# A nanobody against a desulfoferrodoxin family protein

The target was a desulfoferrodoxin family protein from Eubacteriales, possibly one domain of it: MLHTQFYVCPVCGNVIYAAGEGAFNCCGISLPPLQPEEPDEAHFMHLELVDGERYVRIAHPMTKSHYISFFACVTSDRVILTKLYPEQNPEVCLPMRGHGWIYAYCNQHGLFRVHV

The starting binder was a 124-residue nanobody: QVQLQESGGGLVQAGESLRLSCAASGGTSKLQVMGWFRQAPGKEREFVASIIIVVDLPYAMDFVKGRFTISRDNSKNTLYLQMNSLKPEDTAVYYCAAGRHYLITTDEESFAYWGQGTQVTVSS

Computed backbone of the complex, before any changes:
């Protein structure tokens, strides 16, 4: 698997990912890497196969103050990130082949991942 | 369960200073933000200031900028609000609040944990 780290700016909401360790700044702030966790009940990822792609959904608010900010998948050679915004459905279809990690970031509760 | 306890409120004259404290206990390791809100009689509760813990980033509303300073003692899990040059319009109940959100926001719905409040009264 690619050694991928994610960073979020608490000022502007910008998202940075890197295929390795590094030092990153946004809005004058040195960003720490996000630490992924296993989903709790509120962030459980519902997965199904739809036309050869992985459909991911979380039963989660999508308000301005509380939303799923991005989904990503990481395989041996790819990172695919889909940015979401308030008022969208908390879902994505990821063109993910083979095994890897699926990530979801909640702006209030942090980064979650599951292995597939 | 996170618990927040404010202290340091009281009666002061306009122009004086006051320091509020908020002690956090119980499962505080996942907190990302601590802050202060206030509610004057007959008004809605409003955001005053917050600090994002892991990056030590303070943010305060313009109406208190330069007069109030938010800070935190990491070794004691204690949040402070230093209030200088107090005005009668600063009279309110001051609430400590905390959350797990990693974002600058003034929205009280983002803060999951609340203290019971401490009264600050500024006489002219």
């Amino acid at each position: 698997m690619l050694h991928t780290q994610f960073y979020v700016c608490p000022v502007c909401g910008n998202v940075i990912y890197a295929a390795g360790e590094g030092a990153f700044n946004c809005c004058g702030i040195s960003l720490p890497p996000l630490q992924p966790e296993e989903p709790d009940e509120a962030h459980f990822m519902h997965l199904e196969l739809v036309d050869g792609e992985r459909y991911v959904r979380i039963a989660h608010p999508m308000t301005k103050s509380h939303y799923i900010s991005f989904f990503a998948c990481v395989t041996s050679d790819r990172v695919i990130l889909t940015k979401l915004y308030p008022e969208q459905n908390p879902e994505v279809c990821l063109p993910m082949r083979g095994h890897g990690w699926i990530y979801a970031y909640c702006n209030q509760h942090g980064l979650f991942r599951v292995h597939v | 369960q996170v618990q927040l306890q404010e202290s340091g409120g009281g009666l002061v004259q306009a122009g004086e200073s006051l320091r509020l404290s908020c002690a956090a206990s119980g499962g505080t390791s996942k907190l990302q933000v601590m802050g202060w809100f206030r509610q004057a009689p007959g008004k809605e509760r409003e955001f005053v200031a917050s600090i994002i813990i892991v990056v030590d980033l303070p943010y305060a509303m313009d109406f208190v900028k330069g007069r109030f300073t938010i800070s935190r003692d990491n070794s004691k899990n204690t949040l402070y609000l230093q209030m200088n040059s107090l005005k009668p319009e600063d009279t309110a109940v001051y609430y400590c609040a905390a959350g797990r959100h990693y974002l600058i926001t003034t929205d009280e719905e983002s803060f999951a944990y609340w203290g019971q409040g401490t009264q600050v009264t500024v006489s002219s």

The site lay mostly on target loops. The binder's CDR2 covered target P10, I29 and P32, CDR3 lay against target V8, P10, V11, N107 and Q108, and CDR1 reached target E37. Numbering is sequential along each chain, not an antibody scheme, and swaps always name binder residues. Nothing was measured in a lab: every structure was computed, and every outcome was judged from the modelled interface.

## The contacts at target E37 and I29

Trial 1 was K30Y, in CDR1, where the lysine formed a salt bridge with target E37. Under this swap, the predicted interface became much weaker. No reliable binding arrangement emerged, possibly because tyrosine cannot supply the positive charge that paired with the glutamate.

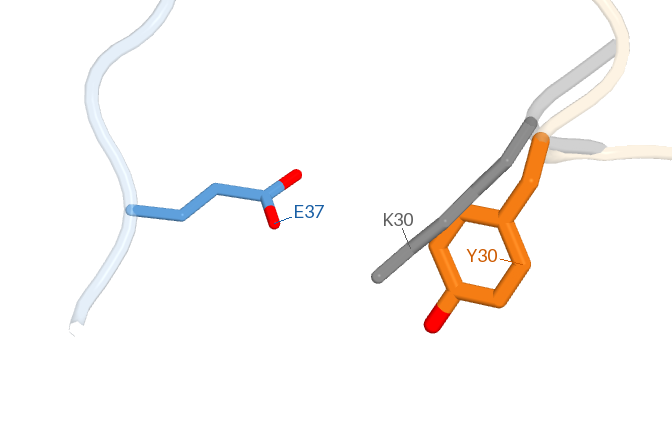
K30Y overlaid on the earlier pose near target E37, with the old side chain gray, the new one orange and target residues blue. In every panel, a dashed line is a polar contact in that particular model; only those that persist from model to model count as bonds in the text.

Trial 2 combined L57F and I104V. L57, in CDR2, rested on target I29, while I104, in CDR3, lay against target V11 and made a backbone-to-backbone hydrogen bond with target P10. Swapped into the starting design, the pair boosted predicted binding and became the running best. V104 kept both contacts, and F57 reached target V11 as well as I29, plausibly because a ring spans more hydrophobic surface. Binder R100 also settled against target Q108, while L103 eased off target P10.

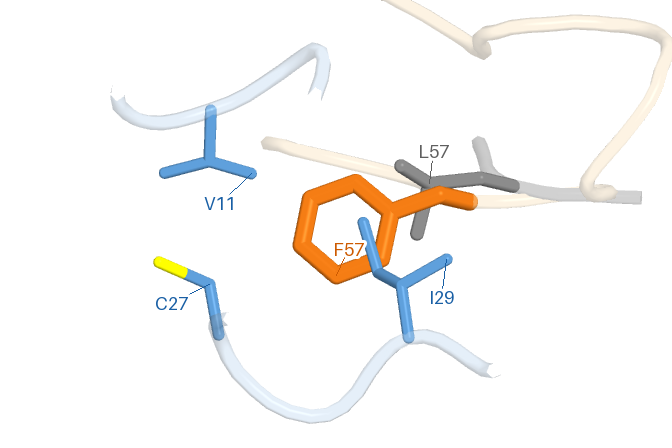
L57F beside target V11, C27 and I29.

Trial 3 was F57L, taking away the ring that lay across target V11 and I29 while keeping V104. Predicted affinity moved downward. Leucine reached only I29, so the phenylalanine mattered in its own right, probably by covering both residues.

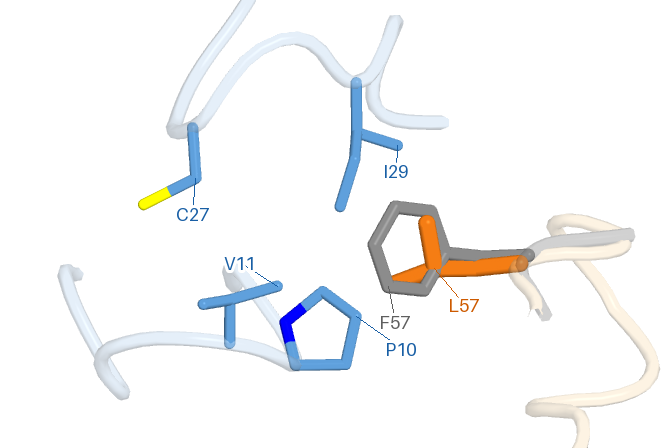
F57L with target P10, V11, C27 and I29.

## Around target N107 and Q108

Trial 4 paired H101D with L103V in CDR3. H101 only grazed target S65, N107 and Q108, and L103 grazed target P10 and K64. The modelled interface became weaker. D101 leaned on Q108 and hydrogen-bonded to it, while V103 still skimmed P10. The contacts do not explain the loss, but an added hydrogen bond was evidently no guarantee of improvement.

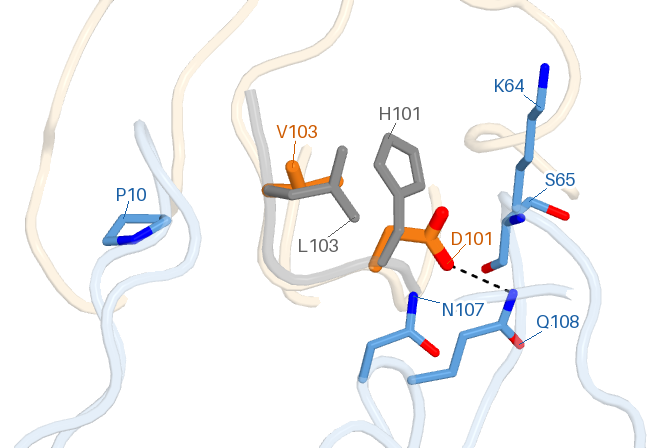
H101D and L103V among target P10, K64, S65, N107 and Q108.

Trial 5 made V55D and R100G. V55, in CDR2, sat on target I29 and P32, and R100 lay against target Q108. Together they severely impaired predicted binding, and the complex could not be placed with confidence. Burying a carboxylate against hydrophobic side chains is costly, and glycine may have loosened CDR3, so either swap could have been responsible.

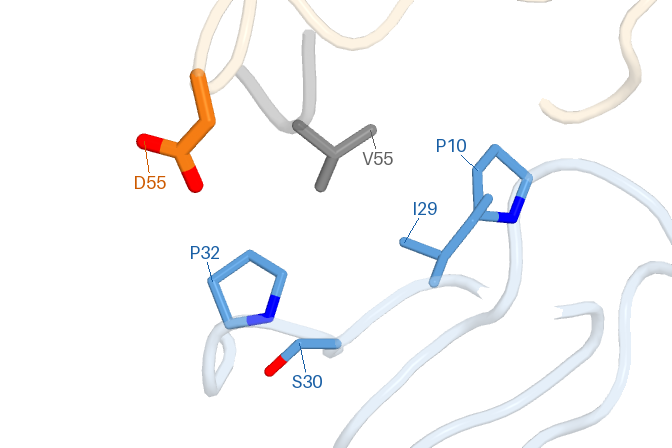
V55D overlaid on the earlier pose, with target P10, I29, S30 and P32.

Trial 6 tried Q32R and R100A. Binder Q32, in CDR1, brushed target N107 and Q108, and R100 again rested on Q108. Expected affinity fell. R32 only skimmed target Q108, H109 and G110, and A100 hardly reached Q108. Thinner coverage of that glutamine may have been the cost, though the two swaps were not separated.

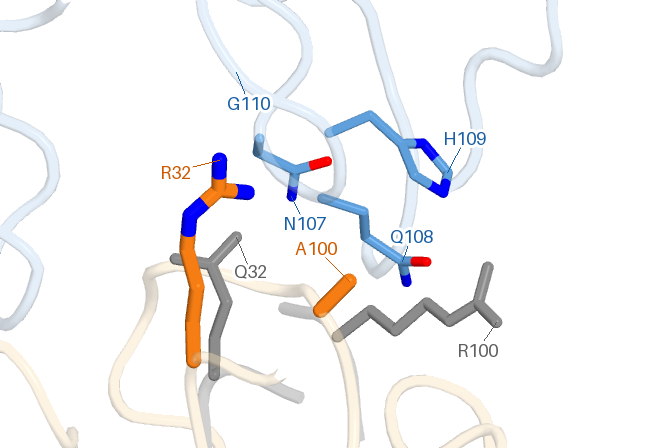
Q32R and R100A beside target N107, Q108, H109 and G110.

Trial 7 was L103N alone, replacing the leucine that grazed target P10 and K64. The predicted interface became stronger, and this was the new running best. N103 hydrogen-bonded to target N107, so a poorly used hydrophobic side chain had given way to an amide with a polar partner, the likely source of the gain. Binder V54 also settled back onto target P32, while R100 drew away from target Q108.

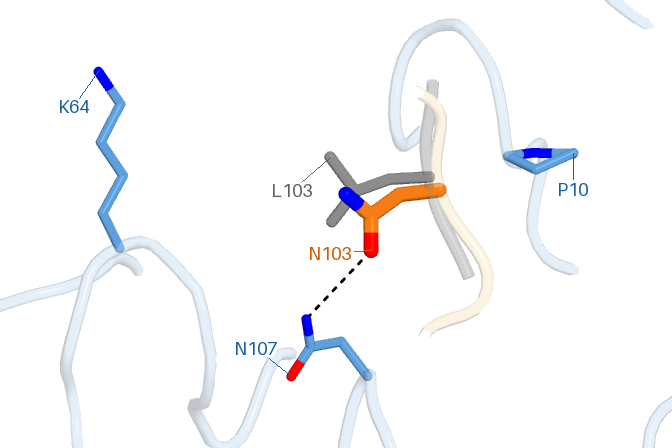
L103N with target P10, K64 and N107.

## The surface around target P10

Trial 8 combined F57L and N103G, at the ring covering target V11 and I29 and the amide bonded to target N107. Swapped into the running best, they impaired predicted binding. L57 held only I29, and G103 merely brushed target P10. A new hydrogen bond from binder Y102 to the backbone of target V8 did not compensate. Since F57L had already cost something alone, glycine's share was unclear.

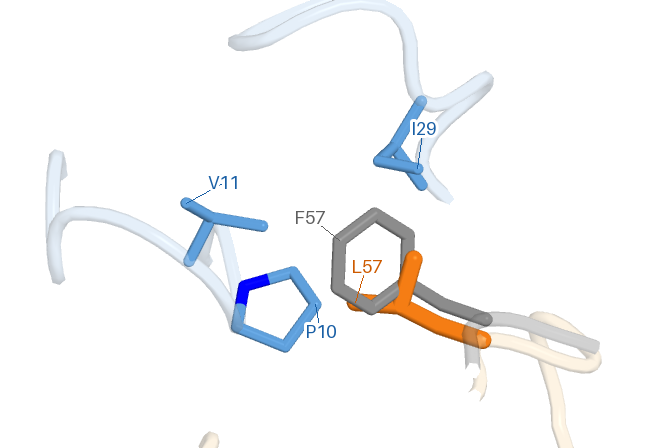
F57L against target P10, V11 and I29.

Trial 9 made I52Y and Y102R. I52, in CDR2, rested on target P10. Y102, in CDR3, lay over target V8 and P10, with its backbone hydrogen-bonded to that of target N107. Computed affinity dropped sharply, leaving no trustworthy pose. Tyrosine may have crowded the proline, and arginine would have brought charge onto a nonpolar patch.

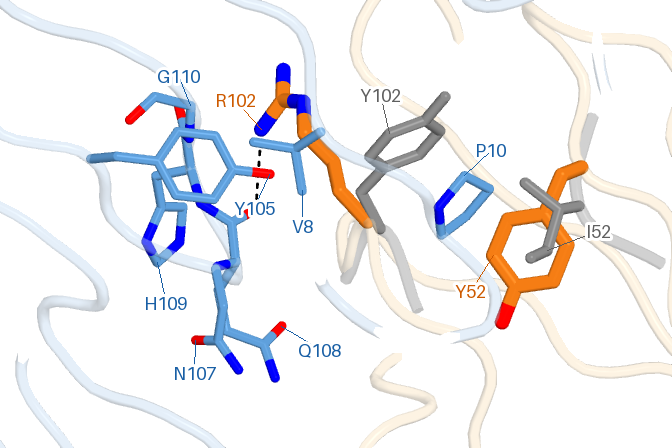
I52Y and Y102R with target V8, P10, Y105 and N107 through G110.

Trial 10 paired V33R with F57L. V33, in CDR1, had no consistent target contact, and F57 covered target V11 and I29. The predicted interface weakened. R33 found no steady partner, L57 only grazed V11 and I29, and the binder shifted. R100 gained a salt bridge to target E37, and H101 lay against and hydrogen-bonded to target Y105, but the hydrogen bonds from binder 102 and 103 to target N107, and from 104 to target P10, all broke. F57L had not shifted the pose before, which suggested that the bulky arginine contributed.

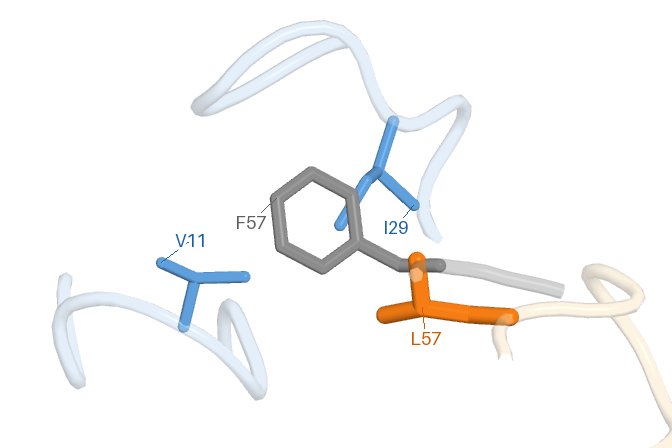
F57L near target V11 and I29.

Trial 11 was R100T with S110T, both in CDR3. R100 by now only brushed target N107, Q108 and H109, and S110 brushed target S65 and Q108. The pair greatly impaired modelled binding, and no dependable pose was found. Such light contacts do not account for that, though two β-branched residues might have altered the loop's shape.

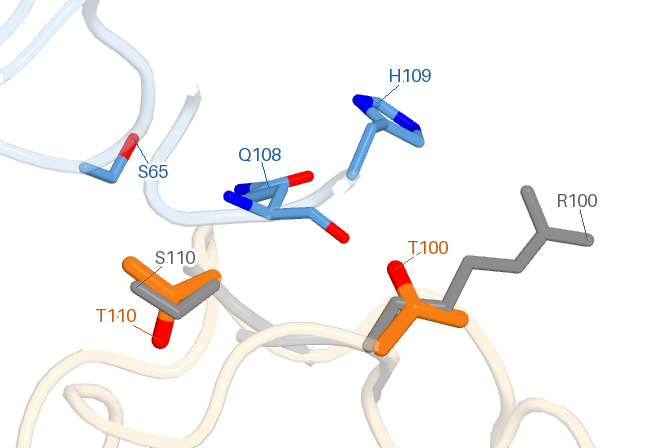
R100T and S110T overlaid on the earlier pose, near target S65, Q108 and H109.

Trial 12 made Y102D and N103Y, changing the ring over target V8 and P10 and the amide bonded to target N107. Predicted affinity moved far downward, with no convincing complex. Aspartate would cover that nonpolar patch poorly, and tyrosine may have been too large for the asparagine's place.

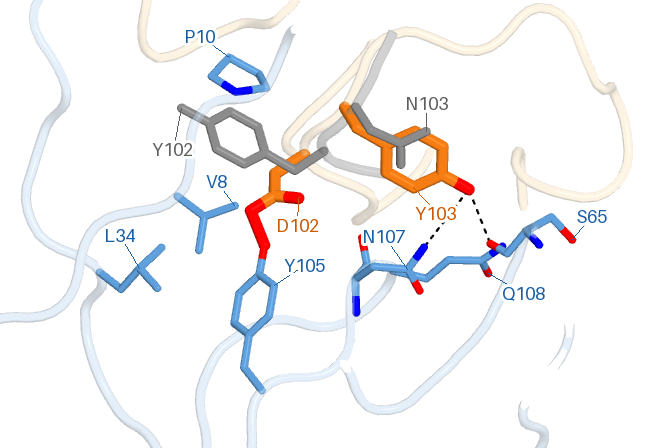
Y102D and N103Y among target V8, P10, L34, S65, Y105, N107 and Q108.

Trial 13 tried I52V and V104L. I52 sat on target P10, while V104 bonded to that proline's backbone and touched target V11. The computed interface became much weaker, and the binder's placement was uncertain. Both swaps conserved hydrophobicity, so shape was the likelier issue: valine shortened the reach at 52, and leucine lacked the β-branching shared by isoleucine and valine at 104.

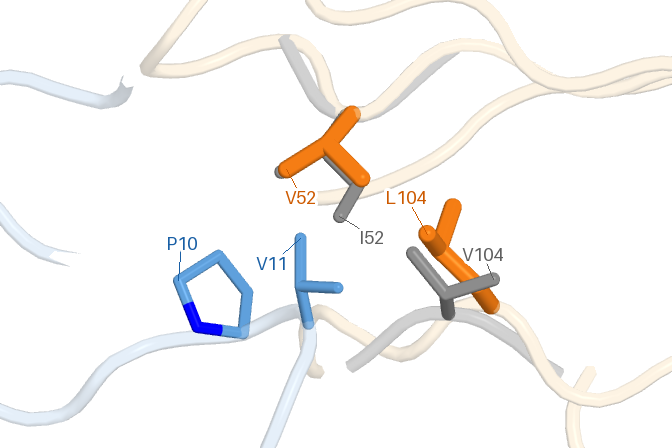
I52V and V104L overlaid on the earlier pose, with target P10 and V11.

## The CDR3 loop and the CDR2 tip

Trial 14 combined R100F and H101A. Both old residues lightly touched target N107 and Q108, and R100 also brushed target H109. Swapped into the running best, the pair boosted predicted binding and was carried forward. F100 lay against Q108, A101 kept its light contacts, and binder Q32 gained a hydrogen bond to the Q108 backbone. A flat ring may suit that glutamine better than a flexible arginine, but neither swap was tested alone.

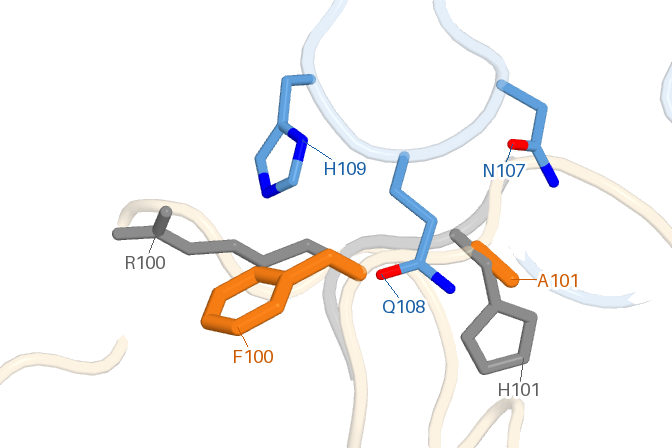
R100F and H101A beside target N107, Q108 and H109.

Trial 15 was Y102K alone, at the tyrosine lying over target V8 and P10 and backbone-bonded to target N107. Expected affinity fell steeply. Lysine kept the backbone bond but lay along target N107 through G110 instead. Binder N103 and V104 closed onto P10, while Q32 lost its bond to target Q108 and V54 left target P32. The ring's coverage of V8 and P10 thus seemed important, consistent with both earlier trials that put a charge here.

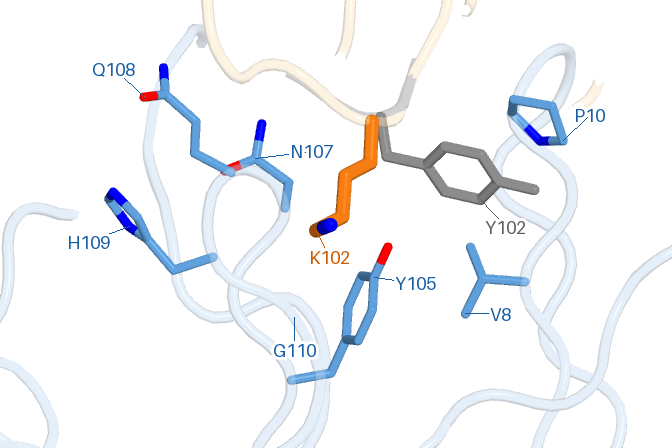
Y102K with target V8, P10, Y105 and N107 through G110.

Trial 16 made V54W and V55L at the CDR2 tip, where both valines rested on target P32 and V55 also touched target I29. The predicted interface became far weaker, with no well-defined pose. Both replacements were larger, so there may have been too little room.

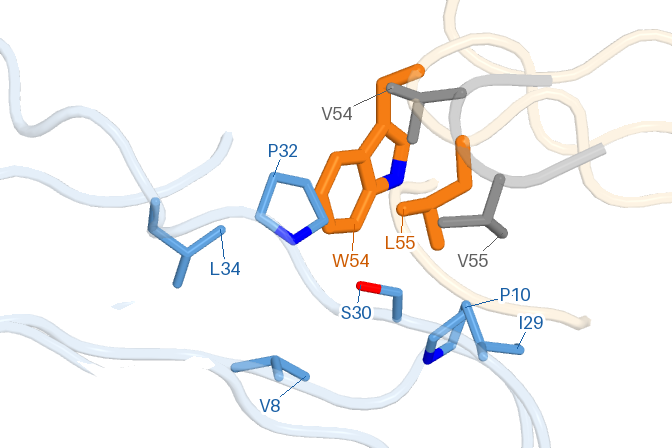
V54W and V55L near target V8, P10, I29, S30, P32 and L34.

Trial 17 was D107N, at a binder CDR3 aspartate with no lasting target contact. The swap did not appreciably alter predicted binding, and the running best stood. The asparagine found no steady partner either, so this charge seemed to matter little.

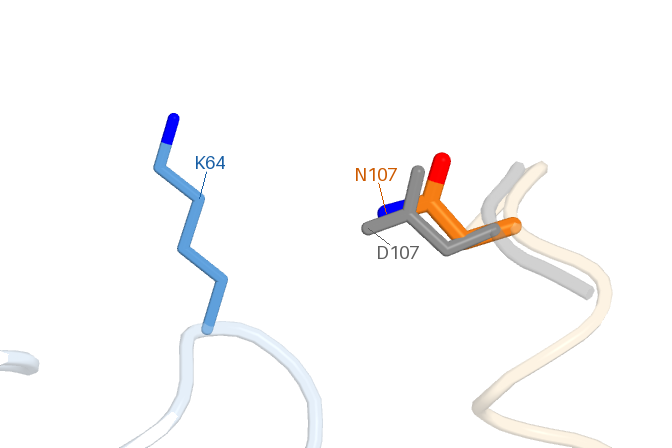
Binder D107N with target K64.

## The whole interface

The best design came from trial 14 and carried L57F, R100F, H101A, L103N and I104V. Its interface was confidently modelled and predicted to be far better than the starting one.

Its sequence was: QVQLQESGGGLVQAGESLRLSCAASGGTSKLQVMGWFRQAPGKEREFVASIIIVVDFPYAMDFVKGRFTISRDNSKNTLYLQMNSLKPEDTAVYYCAAGFAYNVTTDEESFAYWGQGTQVTVSS

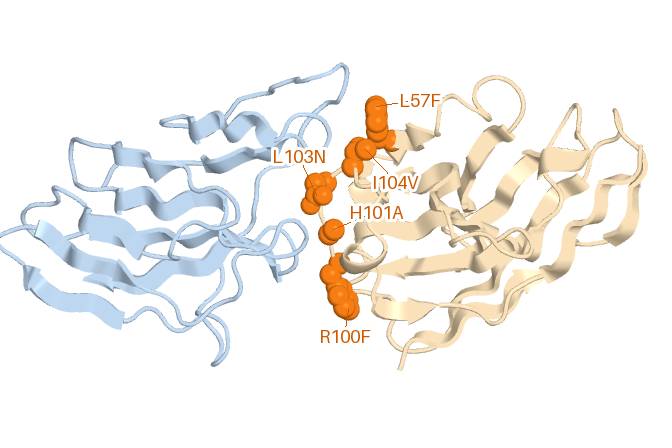
The final complex, with the target pale blue, the binder pale orange and side chains that differ from the start as orange spheres.

The predictions favored a closely fitted hydrophobic cover over target V8, P10, V11, I29 and P32, bordered by hydrogen bonds. Single swaps gave the clearest support: tyrosine at binder 102 over V8 and P10, phenylalanine at 57 across V11 and I29, and asparagine at 103 bonded to target N107. Paired swaps suggested keeping β-branched I52, V54, V55 and V104, and placing F100 against target Q108, with A101 beside it and Q32 bonded to the Q108 backbone. The backbone bonds from binder 102 to target N107 and from 104 to target P10 persisted in every improved design.

The predictions disfavored charge at binder 102, leucine at 57 and tyrosine at 30, although the K30 salt bridge was not among the final contacts. Less certainly, they warned against charge at 55, extra bulk at 33, 52, 54 or 55, and trading the CDR3 hydrogen bonds for new contacts elsewhere.